# A helical minibinder against a DUF4224 domain-containing protein

The surface that this binder covers on its target, a DUF4224 domain-containing protein, has two parts. One is a helix and the loop before it, where aromatic and charged side chains sit together. The other is a proline-rich tail near the C-terminus.

Target sequence: METEILSDEELVAITGYKPRAWQRRWLTEKGWHFVESRGGRPLVGRQYARQKLSGVVIDTLPVAPAPPPTPAWTPDFSRVK

Starting binder, 78 residues in three helices: QSLKARRIARAHRRLARLALRVTRRLRAGRASKARGRRVLALGDAFFAANHRSPDPSTQRYLMSLNEIFSDLEDVVDQ

The two are predicted to dock like this:
Amino acid sequence: METEILSDEELVAITGYKPRAWQRRWLTEKGWHFVESRGGRPLVGRQYARQKLSGVVIDTLPVAPAPPPTPAWTPDFSRVK
Amino acid sequence: QSLKARRIARAHRRLARLALRVTRRLRAGRASKARGRRVLALGDAFFAANHRSPDPSTQRYLMSLNEIFSDLEDVVDQ
């Protein structure tokens, strides 16, 4: 049954990544609109995704600015033991 | 084979080991979800710094961590 919101599998197919934070960063950097669930899962409309992937200009919502690049190469492991 | 490439490879190995260890401990009831979330944040930082890299080895590291961090996220969210 097709739903109005993309599945987890469809998000992986579009973004290439499974972790939700990685998916959100991809979507933001590519200018996609999405809403976050309480657990941080990106909620993307199926019709919106079809239009976005087809190259149709979608100007119904402002595009969130891309997050700044992370400056660190190496995460700080001292806080997690 | 640059110093940058070696640092990324080392960071990837350390991050993978850490995430796998914390995942095992969470499943055993021996770690907090807050610790799991901190490790997820380290994974996000690695991703943010490296996902645009054209280096094929770096892309392979990201794909390896992709599965590991997805598993950790699932356990944290249970």

Binder helices 2 and 3 face the target from Tyr17 to Glu29, while helices 1 and 2 meet Trp73, Pro75, Phe77 and Val80 in its tail. All structures and binding outcomes here are computed predictions, not measurements. Each variant is built on the running best, initially the starting binder, and compared with it.

## Helix 3 and the target's loop

The first variant changes binder Glu73 to Thr, and predicted affinity falls sharply. The glutamate lies against target Pro19 and Arg20, forming a salt bridge with the arginine and a hydrogen bond to its backbone. Threonine, short and neutral, only grazes target Lys18 and Pro19, so it probably lacks both the reach and the charge this site favors.

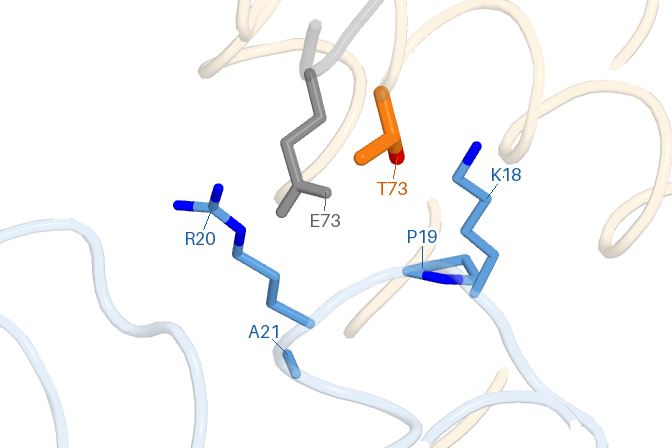
Binder Glu73 to Thr, with the old side chain gray, the new one orange, and target Lys18, Pro19, Arg20 and Ala21 blue. Dashes in these pictures mark polar contacts in a single prediction; the text follows the consensus of the predictions, so the two can differ.

Against the running best, Asn66 to Leu likely loses on binding, and by a wide margin. Binder Asn66 rests on target Tyr17 and Lys18 and hydrogen-bonds to the Lys18 backbone. Leucine is similar in size but cannot make that bond, a plausible cause, although this variant has no reliably modelled complex.

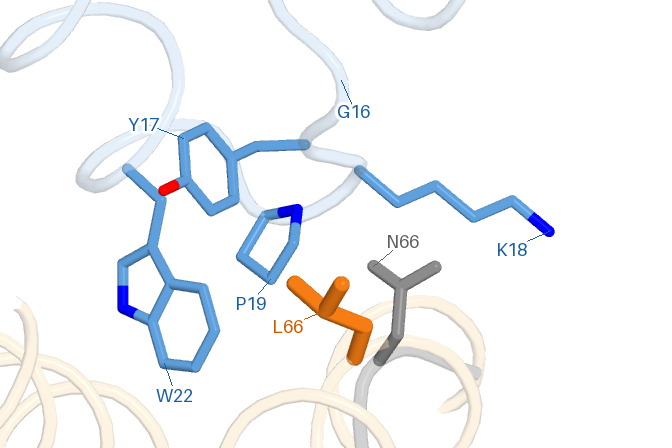
Binder Asn66 to Leu, beside target Gly16 through Pro19 and Trp22.

My guess is that Phe69 to Lys with Glu73 to Ile greatly weakens binding. The binder's placement becomes uncertain, so only the old contacts guide us. Isoleucine cannot keep the salt bridge to target Arg20, echoing the threonine result, and lysine puts a charge where phenylalanine brushed target Pro19. Their separate effects are unknown.

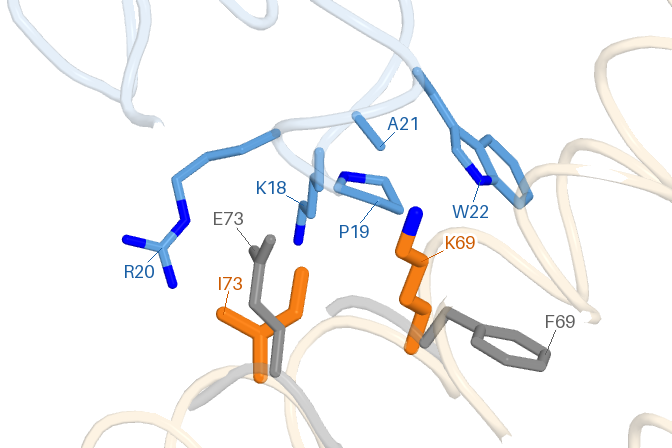
Binder Phe69 to Lys and Glu73 to Ile, laid onto the earlier pose near target Pro19, Arg20 and Trp22.

## Helices 1 and 2 beside the tail

The Phe46 to Ala variant is a keeper: it is predicted to bind better and becomes the running best. On binder helix 2, phenylalanine only skims target Pro75, whereas alanine sits against Trp73. Binder Ala11, His12 and Leu15 also gain contact with that tryptophan, suggesting that the smaller side chain makes room for its ring between the helices.

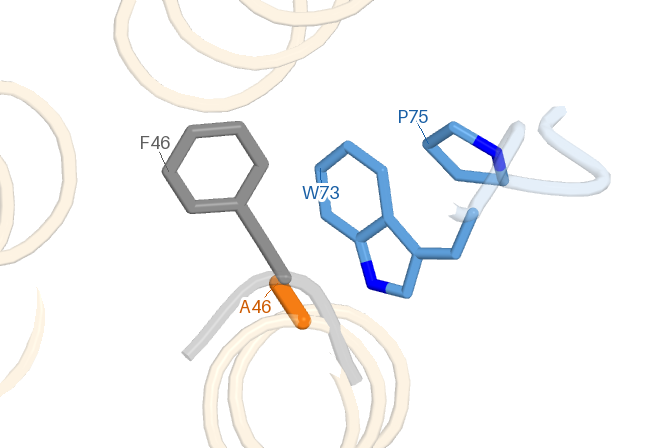
Binder Phe46 to Ala, with target Trp73 and Pro75.

For Lys4 to Arg, the predicted binding verdict is neutral, and lysine stays. In the running best, this helix 1 residue has no stable contact with the target. Arginine adds a hydrogen bond to the backbone of target Pro71, while binder Arg35 loses touch with target Lys81. A new hydrogen bond need not bring a net gain.

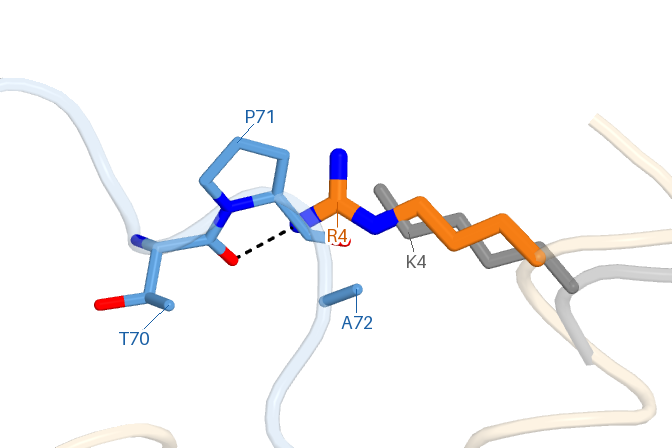
Binder Lys4 to Arg, with target Thr70, Pro71 and Ala72.

## Around target Tyr17 and Trp22

The Leu62 to Arg variant should bind far less avidly than the running best. This helix 3 leucine makes only glancing contact with target Trp22, and arginine does little more, while neighboring binder Met63 loses its contact with target Tyr17. A charge may be poorly tolerated at the rim of this aromatic patch.

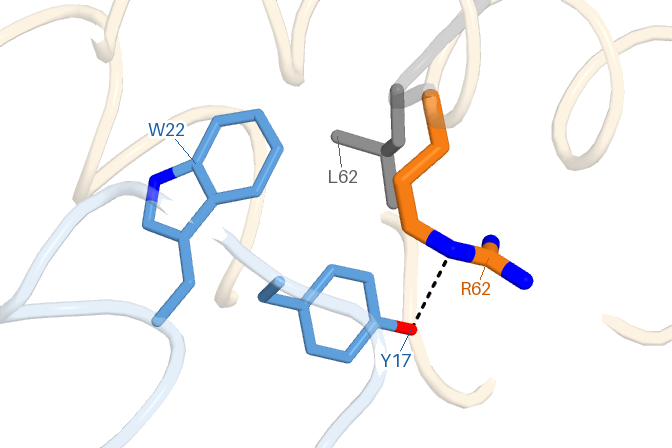
Binder Leu62 to Arg, with target Tyr17 and Trp22.

Changing binder Asn66 to Trp makes predicted affinity fall steeply, with no dependable bound arrangement. The bulky ring probably cannot reproduce asparagine's fit against the backbone of target Lys18. Together with the leucine result, this suggests a site suited to a compact polar side chain.

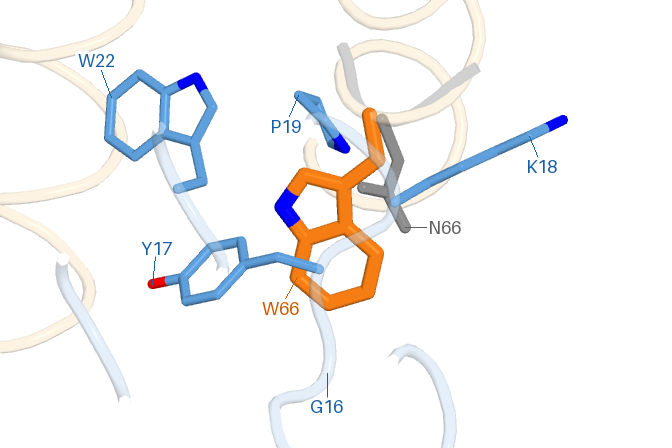
Binder Asn66 to Trp, beside target Gly16 through Pro19 and Trp22.

Against the running best, Phe47 to His likely wins on binding, and it is carried forward with Ala46. On binder helix 2, histidine keeps phenylalanine's packing against target Tyr17, Trp22 and Arg25 and adds hydrogen bonds to Tyr17 and Arg25. A ring with polar nitrogens seems to suit this mixed surface, even though binder Phe69 and Glu73 give up some packing.

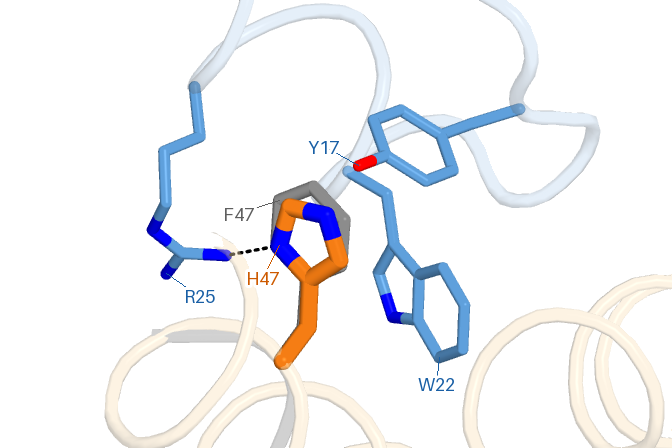
Binder Phe47 to His, with target Tyr17, Trp22 and Arg25.

The Leu65 to Lys variant is one to drop, with much weaker predicted binding and no trustworthy model of the complex. Binder Leu65, on helix 3, lightly touches target Trp22. As at position 62, a charge beside the aromatic patch may be costly, or the leucine may support the binder's own fold.

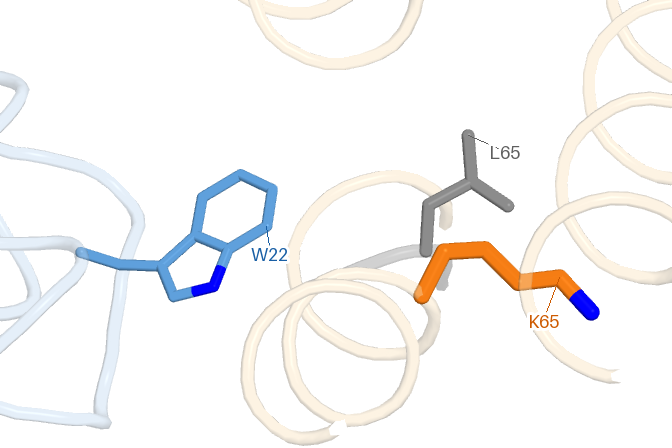
Binder Leu65 to Lys, with target Trp22.

## The binder's loop and helical faces

For Asp55 to Ser with Ser70 to Gly, the predicted verdict is favorable, and both join the running best. Binder position 55, in a loop, makes no lasting target contact before or after. On helix 3, glycine gives up serine's packing against target Lys18, while binder Asn66 gains contact with target Trp22 and Glu73 regains target Pro19. Glycine may let the helix settle differently, but neither substitution can be credited alone.

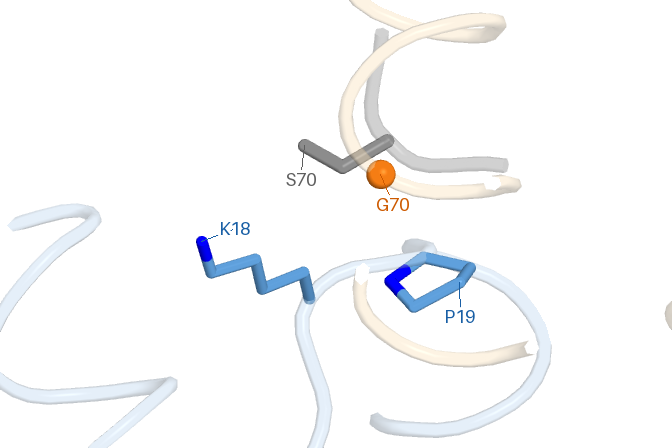
Binder Ser70 to Gly, with target Lys18 and Pro19.

On this new background, the Lys4 to Arg variant should bind about as well as the running best, and it is not retained. Neither side chain holds a steady target contact here, which fits the earlier tie.

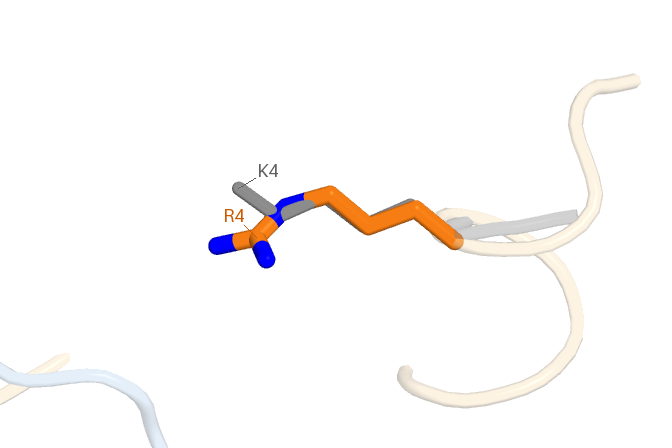
Binder Lys4 to Arg, with no target residue close enough to be drawn.

## Around target Phe77

With Ala19 to Gly and Leu42 to Arg together, predicted affinity falls a long way, and the binder cannot be placed with confidence. Binder Leu42, on helix 2, lies against target Phe77, a nonpolar contact that arginine probably serves poorly. Binder Ala19 has no regular target partner, but glycine could destabilize helix 1, so either change may contribute.

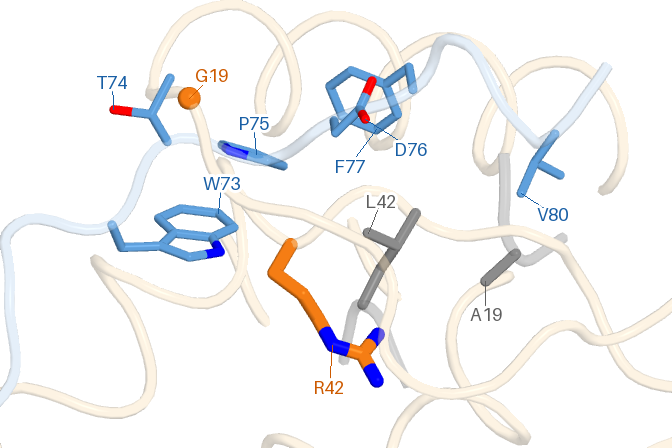
Binder Leu42 to Arg and Ala19 to Gly, laid onto the earlier pose near target Trp73, Pro75, Phe77 and Val80.

Against the running best, Leu42 to His with Glu67 to Leu likely loses heavily on binding. Again a polar residue replaces the leucine next to target Phe77, and helix 3 also loses the charge that pairs with target Lys18. With no reliable complex and neither substitution tried alone, both remain suspects.

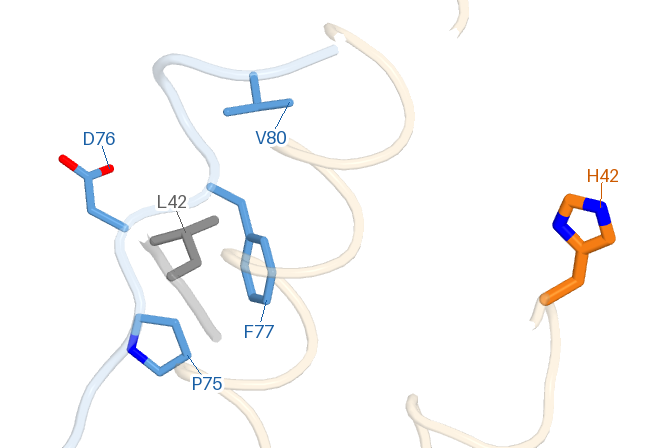
Binder Leu42 to His, laid onto the earlier pose near target Pro75, Asp76, Phe77 and Val80.

## The arginines of the target's helix

I expect that Asp44 to Leu with Asp77 to Leu weakens binding severely. Binder Asp44, on helix 2, forms a salt bridge with target Arg25, and Asp77, on helix 3, does so with target Arg20. The leucines touch target Ala21 and Arg20 respectively, but nonpolar packing apparently cannot replace the charge pairing.

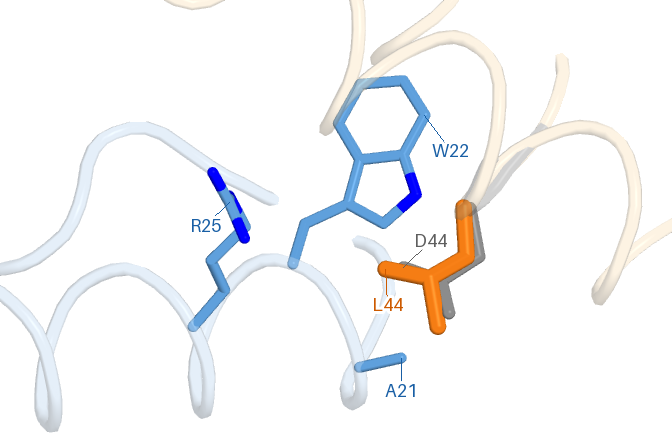
Binder Asp44 to Leu, with target Ala21, Trp22 and Arg25.

The His47 to Asn variant is dropped, as it is predicted to bind worse. Asparagine still touches target Trp22 and hydrogen-bonds to Arg25, but it loses the bond to Tyr17 and the packing against Tyr17 and Arg25. Histidine's advantage over both phenylalanine and asparagine seems to lie in combining a ring with polar atoms.

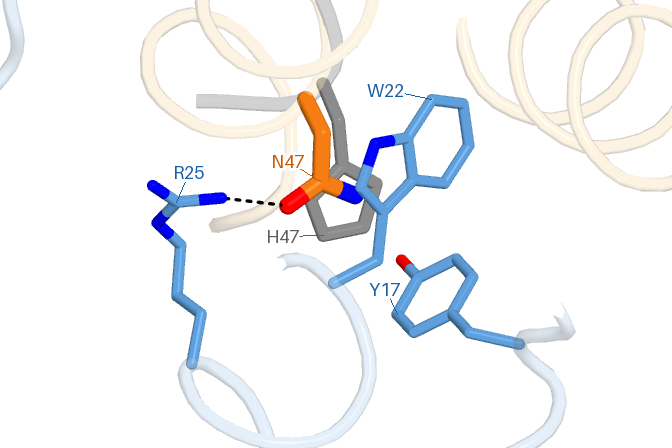
Binder His47 to Asn, with target Tyr17, Trp22 and Arg25.

Looking at Asp44 to Leu with His47 to Asn, the computed verdict is strongly unfavorable. Asparagine now bonds to target Tyr17, but neither substituted residue engages target Arg25, and binder His51 loses its packing there too. The loss exceeds that from Asn47 alone, which points to a contribution from the Asp44 salt bridge.

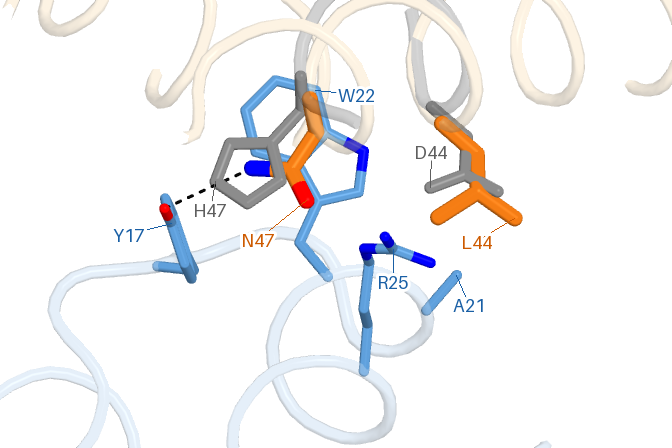
Binder His47 to Asn and Asp44 to Leu, with target Tyr17, Ala21, Trp22 and Arg25.

## Helix 1 near target Val80

The Val22 to Leu variant should bind less avidly than the running best. Valine just reaches target Val80, while the larger leucine makes no consistent contact. Farther along the helix, binder Ala11 and His12 lose target Trp73, and Ala11 also loses Pro75, so the added bulk may shift helix 1.

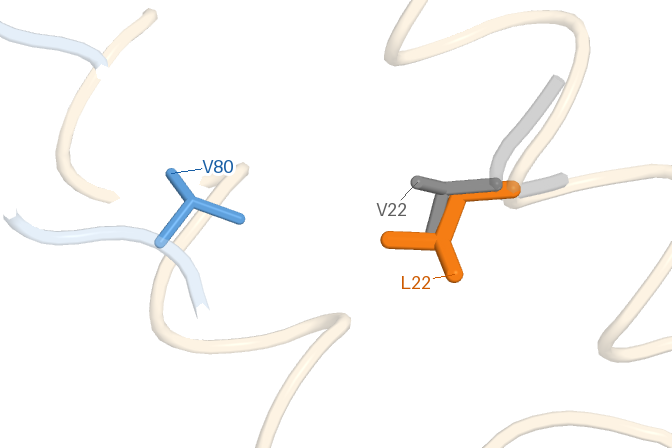
Binder Val22 to Leu, with target Val80.

## The whole interface

The best design overall carries Phe46 to Ala, Phe47 to His, Asp55 to Ser and Ser70 to Gly. It is predicted to bind far better than the start, with a confidently modelled interface.

Final sequence: QSLKARRIARAHRRLARLALRVTRRLRAGRASKARGRRVLALGDAAHAANHRSPSPSTQRYLMSLNEIFGDLEDVVDQ

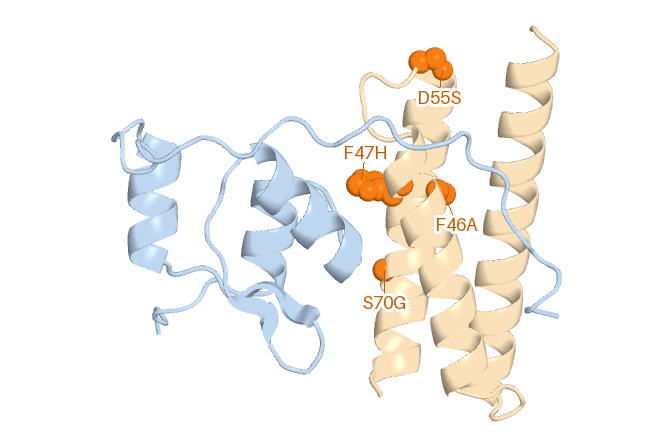
The final complex, with the target pale blue, the binder pale orange and the side chains that differ from the start as orange spheres.

Against the target's helix and loop, the predictions favor well-fitted polar groups: a hydrogen-bonding ring at binder position 47 and asparagine at 66 to meet the target backbone. They also favor acidic binder residues at 44, 67, 73 and 77, facing target Arg25, Lys18 and Arg20, although the evidence for 67 and 77 comes only from paired substitutions. Binder Ser55 and Gly70 are likewise supported only as a pair.

Along the tail, the predictions favor a small side chain at binder position 46, leaving space for target Trp73, with leucines at 15, 18 and 42 around target Phe77. They argue against enlarging binder Val22, placing positive charges at 62 or 65, and trading the interface's salt bridges or backbone hydrogen bonds for nonpolar bulk.